Biochemist: The target is toxin ParE1/3/4 from Enterobacterales: MGTFTLTDDAKEDLKEVKAYSLQHWNSAITRVYLQGMRNTMQIVADNDMGIDISAETWPGILCWPYERHSFFFVRVKGVIQVIGILHQSRLPKVLLKRRPA

The starting nanobody, numbered sequentially, is: QLQLVESGGGLVQAGGSMRLSCAASGSLSGYVTGWHRQAPGKQRELVAAIAGTATYYDDSVKGRFTISRDNTKNTVYLQMNSLKVEDTAVYYCARYDWGDNDGSVYWGQGTQVTVSS

Predicted structure:
């Protein structure tokens, strides 16, 4: 059984998703959307899933779509660490500032 | 333009069951979709929603209603069991578009559900 964690940057991305949804819709819609996202992250963690996006970011970065967003992560020993959550209209290269030294 | 068409409504006795369908002219995959209802003289209210494997139900329908979605048929369903007179309403299908410009909601025309004692 896999696990997932979020970096501080990914937690901030999640807050922005939540704020956008609350601004345009309501708490019930927001809750179901975010729960679906967490469910998808868990499924990706439990399985060997991920699309290699190294060419647009850096080596080791994987992504997976959920609804209108994508989340970006690294995988180590059955754990995924989500480093970003972007609306699909945004380019993955905005993540380059998050590359570890 | 996305079109949503509800069907399956009608008259049913209290305690009965009914299944609503909402056929979409485009994809429901990738969106929150759900059912709202509007009883006479009341505001439209969210009844149930589905996104991926997550579901939401209003407290008044939990355990009695089940939302499901068939992405291959672009159809969302509402199975309503143990119906009560207070479930009488026009039921609307909705798709929530997370868009650049509006966070729009697409609505169907509605289907009447009438529960008699």
């Amino acid at each position: 059984m896999g696990t997932f964690t979020l970096t501080d940057d990914a937690k901030e991305d999640l807050k922005e998703v939540k704020a956008y949804s609350l601004q345009h819709w309501n708490s019930a819609i927001t809750r179901v959307y975010l729960q679906g996202m967490r469910n998808t992250m868990q499924i990706v963690a439990d399985n060997d899933m991920g699309i290699d996006i190294s060419a647009e970011t850096w080596p080791g970065i994987l992504c997976w779509p959920y609804e209108r967003h994508s989340f970006f992560f690294v995988r180590v020993k059955g754990v995924i660490q989500v480093i970003g959550i972007l609306h699909q209209s945004r380019l993955p290269k905005v993540l380059l500032k998050r590359r570890p030294a | 333009q996305l079109q949503l068409v509800e069907s399956g409504g009608g008259l049913v006795q209290a305690g009965g069951s009914m299944r609503l369908s909402c056929a979409a002219s485009g994809s429901l995959s990738g969106y929150v979709t759900g059912w709202h209802r509007q009883a006479p003289g009341k505001q439209r209210e969210l009844v149930a929603a589905i996104a991926g494997t997550a579901t939401y139900y209003d407290d008044s329908v939990k355990g009695r209603f089940t939302i499901s979605r068939d992405n291959t048929k672009n159809t969302v369903y509402l199975q309503m069991n143990s119906l009560k007179v207070e479930d009488t309403a026009v039921y609307y299908c909705a798709r929530y578009d997370w868009g650049d410009n509006d966070g729009s909601v697409y609505w169907g025309q509605g289907t009447q559900v009438t529960v008699s004692s």

Structural biologist: Every structure and outcome here is predicted, not measured.

Biochemist: Binder Tyr56 in CDR2 rests on target Ala28 and Val32; Val105 in CDR3 grazes target Trp25. How do Y56R and V105A fare?

Structural biologist: Predicted binding is impaired. No reliable pose emerges, so lost hydrophobic contact is only a guess.

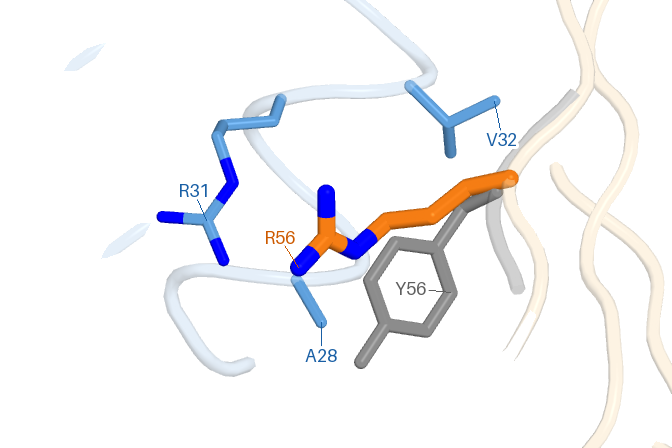
Y56R, with the old side chain gray, the new orange, and target Ala28, Arg31 and Val32 blue. Each close-up shows one of several predicted models, with close polar atoms joined by dashes; only those that persist from model to model count as bonds in the text.

Biochemist: Do A54L, Y56V, Y96K and G99R weaken binding? Ala54 and Tyr56 touch target Val32, Tyr96 covers target Trp25 and Ile29, and Gly99's backbone hydrogen-bonds to target Tyr20.

Structural biologist: Yes, greatly, in the prediction. Placement is uncertain, but lysine's charge may suit that hydrophobic patch poorly.

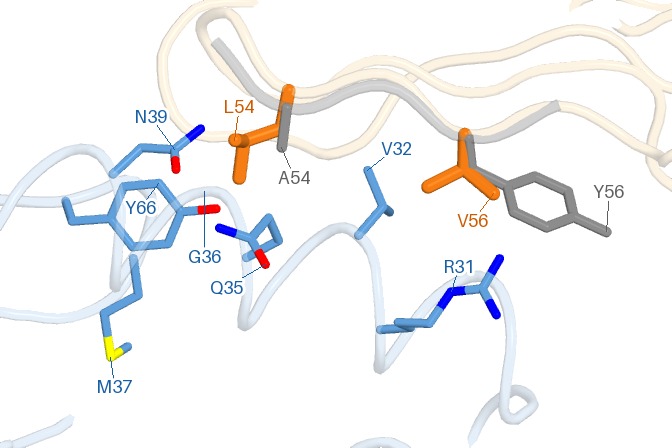
A54L and Y56V overlaid on the earlier pose, near target Val32 and Gln35.

Biochemist: Would G99L and G103S make the complex more or less stable? These CDR3 glycines form backbone hydrogen bonds to target Tyr20 and Trp25, respectively.

Structural biologist: Less stable, as modelled, with no dependable structure to explain why.

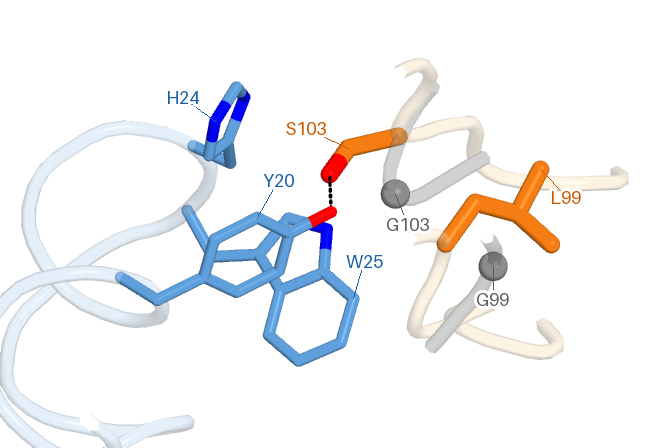
G99L and G103S beside target Tyr20, His24 and Trp25.

Biochemist: What effect do A51S and G103L have? Ala51 in CDR2 touches target Val32; Gly103 has that bond to Trp25.

Structural biologist: Predicted binding improves greatly, making this the template for further edits. Ser51 adds hydrogen bonds to target Tyr66 and Glu67, while Leu103 lies against target Tyr20, His24 and Trp25. Pairing a hydroxyl and covering aromatic rings could each help.

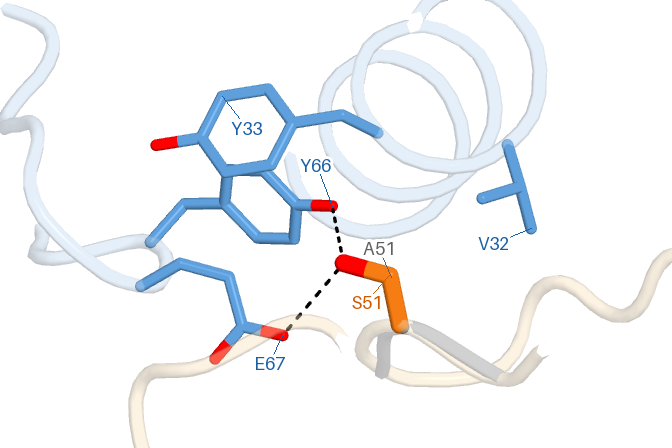
A51S beside target Val32, Tyr66 and Glu67.

Biochemist: How about W98Y, D100L, N101Y and S104T in CDR3? Trp98 fills a target pocket including Val17, Tyr20, Trp25 and Tyr33. The others respectively touch target Ser89, bond to Tyr20 and graze Trp25.

Structural biologist: Computed binding improves, and all four carry forward. Tyr98 adds a hydrogen bond to target Val17's backbone; Leu100 bonds through its backbone to target His87 and packs against His87 and Arg90. These seem the likeliest contributors, since contacts at binder 101 and 104 are unchanged.

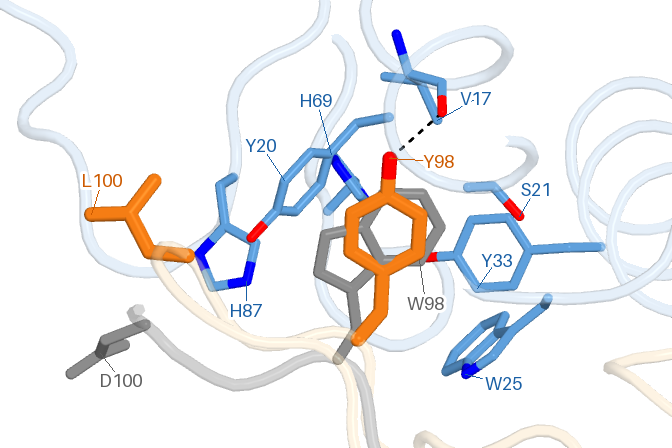
W98Y and D100L among target Val17, Tyr20, Trp25 and His87.

Biochemist: Do T53E, Y96V, D102L and L103I weaken the template's binding? Thr53 and Asp102 hydrogen-bond to target Asn39 and Tyr20, respectively; Tyr96 and Leu103 both contact target Trp25.

Structural biologist: Yes, predicted binding is far poorer. Glu53 loses the Asn39 bond, Val96 no longer reaches target Ile29, and Tyr98 loses target Val17. Any of these could matter.

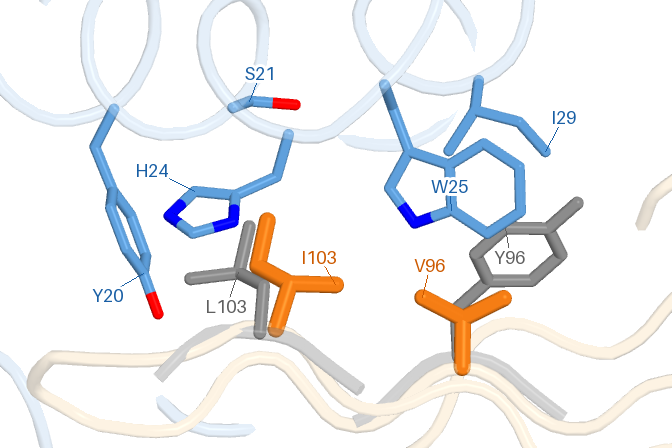
L103I and Y96V near target Tyr20, Trp25 and Ile29.

Biochemist: Would Y56V and V105T change the complex's stability? Tyr56 still covers target Ala28 and Val32, and Val105 skims target Trp25.

Structural biologist: It is modelled as about equally stable, so the template stays. Val56 keeps both contacts, suggesting a ring is unnecessary. Thr105 hydrogen-bonds to Trp25, without net benefit from the pair.

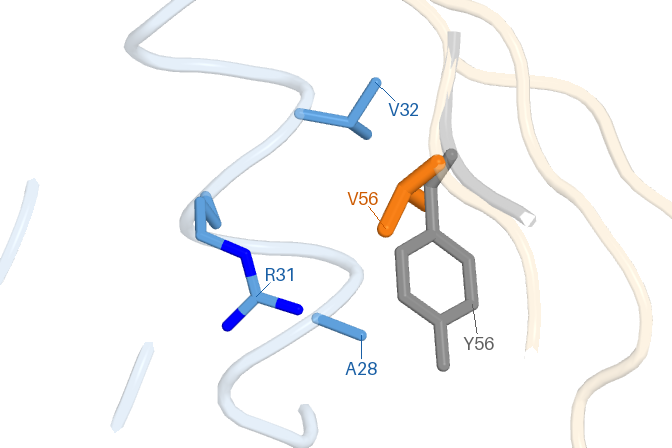
Y56V beside target Ala28, Arg31 and Val32.

Biochemist: What is the effect of that pair plus V32M? The binder's own Val32, in CDR1, touches target Ile29 and Tyr33.

Structural biologist: Favourable: predicted binding improves, and all three join the template. The pair alone is neutral, which points to Met32. Its longer, flexible side chain also reaches target Trp25, probably filling hydrophobic space.

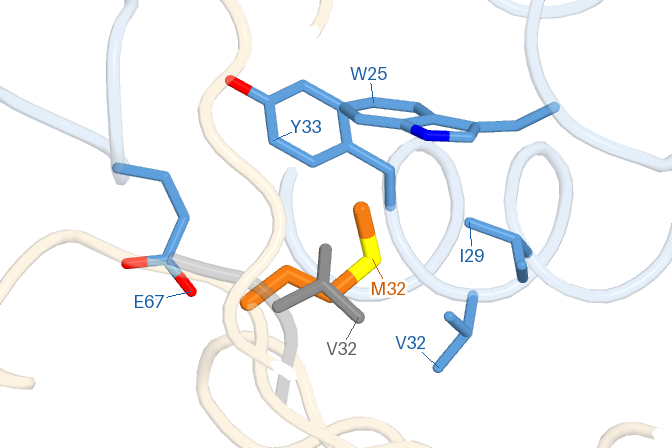
V32M beside target Trp25, Ile29 and Tyr33.

Biochemist: What comes of T55A, D97R and L100I? Thr55 and Asp97 brush target Val32 and Trp25; Leu100 lies on target His87 and Arg90.

Structural biologist: Severely impaired binding is predicted. Without a trustworthy pose, the cause stays open.

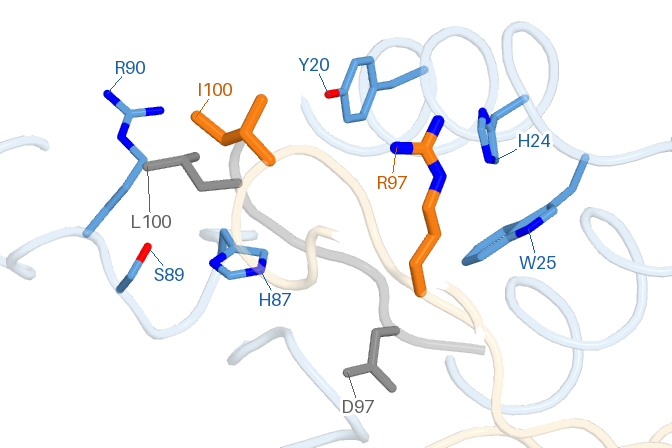
L100I and D97R overlaid on the earlier pose, near target Trp25, His87 and Arg90.

Biochemist: Is binding weaker with M32I, A49W, A54L and Y96L? Met32 and Tyr96 share target Trp25 and Ile29, Ala49 grazes target Val32, and Ala54 meets target Gln35.

Structural biologist: Yes, much weaker by prediction, with no settled placement. Enlarging both alanines might crowd the interface, while the other edits might loosen packing.

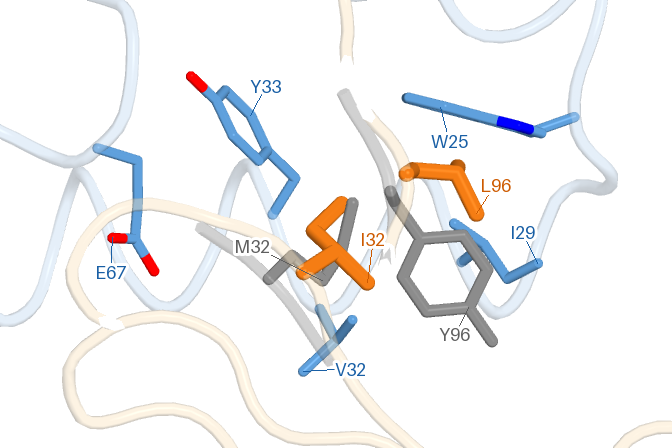
M32I and Y96L overlaid on the earlier pose, near target Trp25, Ile29 and Tyr33.

Biochemist: Would G30K and L103Y stabilise or destabilise the complex? Gly30's backbone, in CDR1, bonds to target Arg68; Leu103 spans target Tyr20, Ser21, His24 and Trp25.

Structural biologist: The modelled complex is far less stable. Lys30 touches target Glu67 but loses the Arg68 bond. Tyr103 keeps only His24 and Trp25, perhaps because its rigid ring fits poorly.

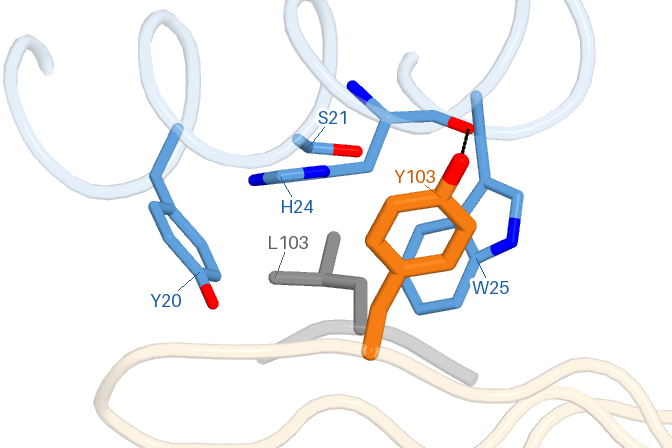
L103Y beside target Tyr20, Ser21, His24 and Trp25.

Biochemist: How do Y98W, L100Y, Y101G and T105V affect binding? The old residues hydrogen-bond to target Val17, His87, Tyr20 and Trp25, respectively.

Structural biologist: Predicted binding suffers badly. Of those bonds, only the backbone one to Tyr20 survives. Trp98 and Tyr100 keep their packing partners, so the lost hydrogen bonds are a plausible cause.

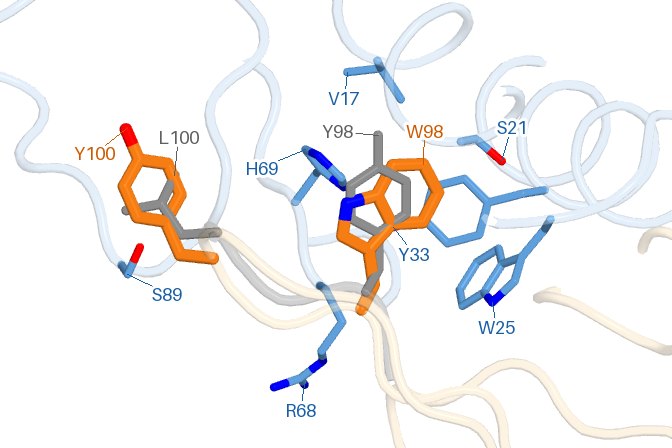
Y98W and L100Y among target Val17, Trp25, Tyr33 and Ser89.

Biochemist: What is the outcome of Y31W, D97Y, Y98N and L100R? Tyr31 contacts target Glu67 and Arg68, Asp97 skims target Trp25, Tyr98 fills the pocket, and Leu100 meets target His87 and Arg90.

Structural biologist: Computed binding falls sharply, and the pose is unresolved. Asparagine may underfill the pocket, and Arg100 may repel target Arg90.

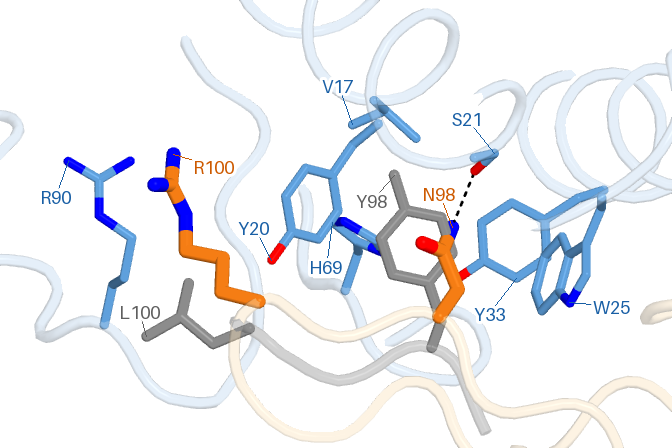
Y98N and L100R among target Tyr20, Trp25, Tyr33 and Arg90.

Biochemist: Does a design with S51V, T55V and Y98V bind less well? Ser51 bonds to target Tyr66 and Glu67, Thr55 brushes target Val32, and Tyr98 occupies the pocket.

Structural biologist: Yes, it is expected to bind far less well. Its contacts are uncertain, but valine offers neither serine's hydroxyl nor tyrosine's reach.

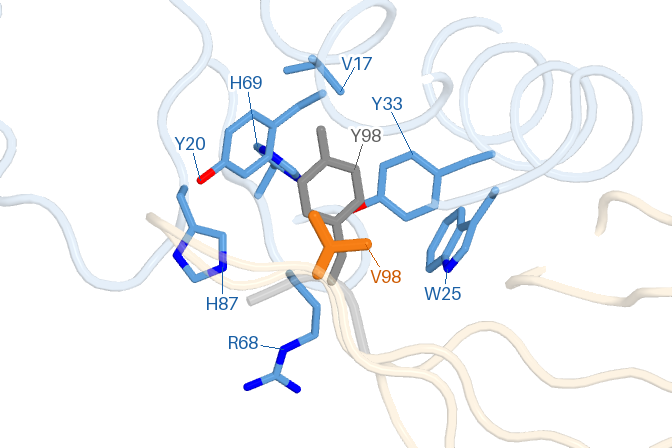
Y98V among target Val17, Tyr20, Trp25 and Tyr33.

Biochemist: Would G30R and L103I alter the complex's stability? Gly30 bonds to target Arg68, and Leu103 covers target Tyr20, Ser21, His24 and Trp25.

Structural biologist: Predicted stability is about the same, and the template stays. Arg30 keeps the backbone bond and adds one to target Gln88, possibly offset by repulsion from Arg68. Ile103 retains all three aromatic partners.

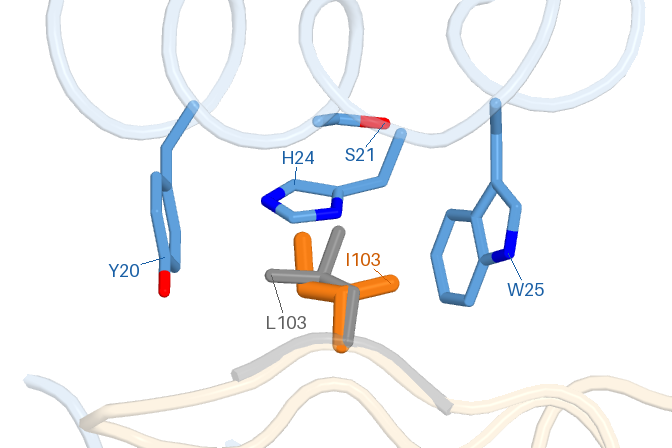
L103I beside target Tyr20, Ser21, His24 and Trp25.

Biochemist: What do Y31S, L100D and L103S do? Tyr31 leans on target Arg68, Leu100 on target His87 and Arg90, and Leu103 on that aromatic patch.

Structural biologist: They are predicted to be unfavourable. Asp100 and Ser103 gain hydrogen bonds to target Ser89 and Tyr20, but Ser31 loses the Arg68 packing. The new bonds probably cannot make up for burying less nonpolar surface.

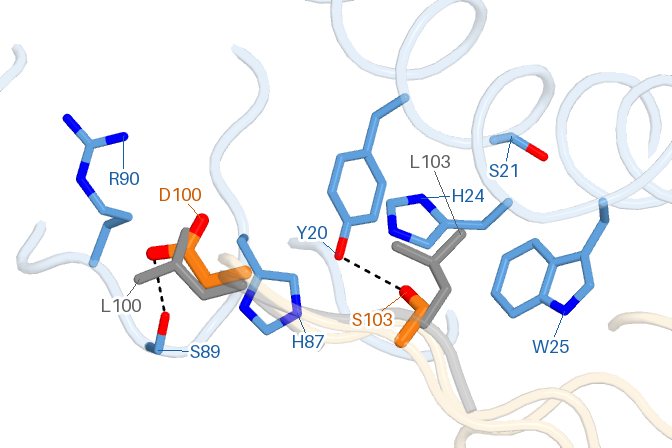
L103S and L100D near target Tyr20, Trp25, His87 and Ser89.

Biochemist: How do S51P and T53N fare? These CDR2 hydroxyl residues hydrogen-bond to the target, Ser51 to Tyr66 and Glu67, Thr53 to Asn39.

Structural biologist: Modelled binding is greatly impaired. All those bonds vanish, and Met32 slips off target Trp25 and Ile29, suggesting that the disturbance spreads beyond CDR2.

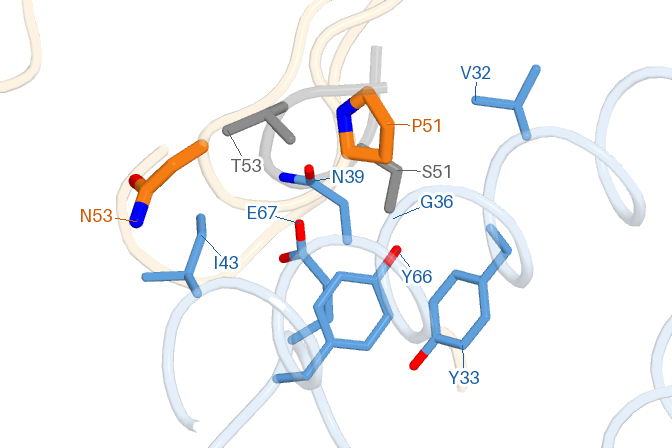
S51P and T53N near target Asn39, Tyr66 and Glu67.

Biochemist: Do M32V, S51A, V56Y and L103P weaken binding? Met32 and Leu103 share target Trp25, Ser51 bonds to target Tyr66 and Glu67, and Val56 touches target Val32.

Structural biologist: Yes, the predicted loss is large. Binder Val32 falls short of Trp25, Ala51 lacks serine's bonds, and the backbones of Tyr101 and Asp102 release target Tyr20, perhaps because proline reshapes the loop.

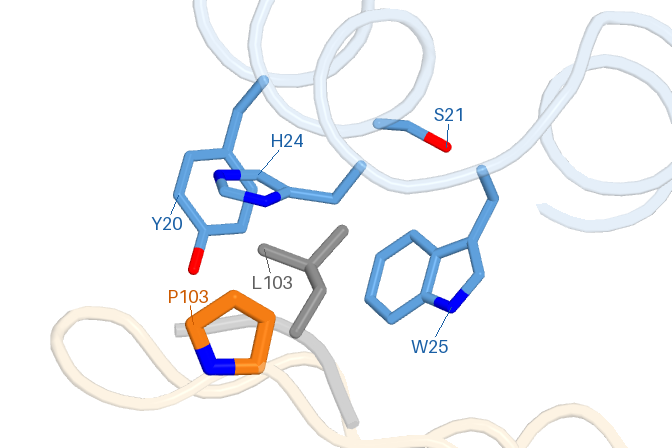
L103P beside target Tyr20, Ser21, His24 and Trp25.

Biochemist: Which design is best overall?

Structural biologist: The template carrying V32M, A51S, Y56V, W98Y, D100L, N101Y, G103L, S104T and V105T. It has a confidently modelled interface and is predicted to bind far better than the start: QLQLVESGGGLVQAGGSMRLSCAASGSLSGYMTGWHRQAPGKQRELVAAISGTATVYDDSVKGRFTISRDNTKNTVYLQMNSLKVEDTAVYYCARYDYGLYDLTTYWGQGTQVTVSS

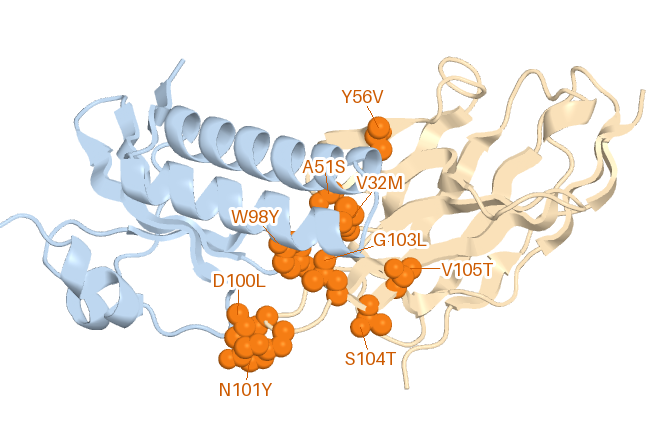
The final complex, target pale blue and binder pale orange, with side chains that differ from the start as orange spheres.

Biochemist: What does this target want from a binder?

Structural biologist: The predictions favour hydrophobic packing around target Tyr20 and Trp25. In the binder, that means a pocket-filling tyrosine at 98 that also hydrogen-bonds, methionine at 32, tyrosine at 96, and leucine or perhaps isoleucine at 103. Leucine at 100 covers target His87 and Arg90, and small hydroxyl residues at 51 and 53 suit target Tyr66, Glu67 and Asn39.

They disfavour designs that shrink 96 or 98, put charge at 100, strip those CDR2 hydroxyls, or place proline at 51 or 103. Because these edits come in groups, each single-position preference remains an inference.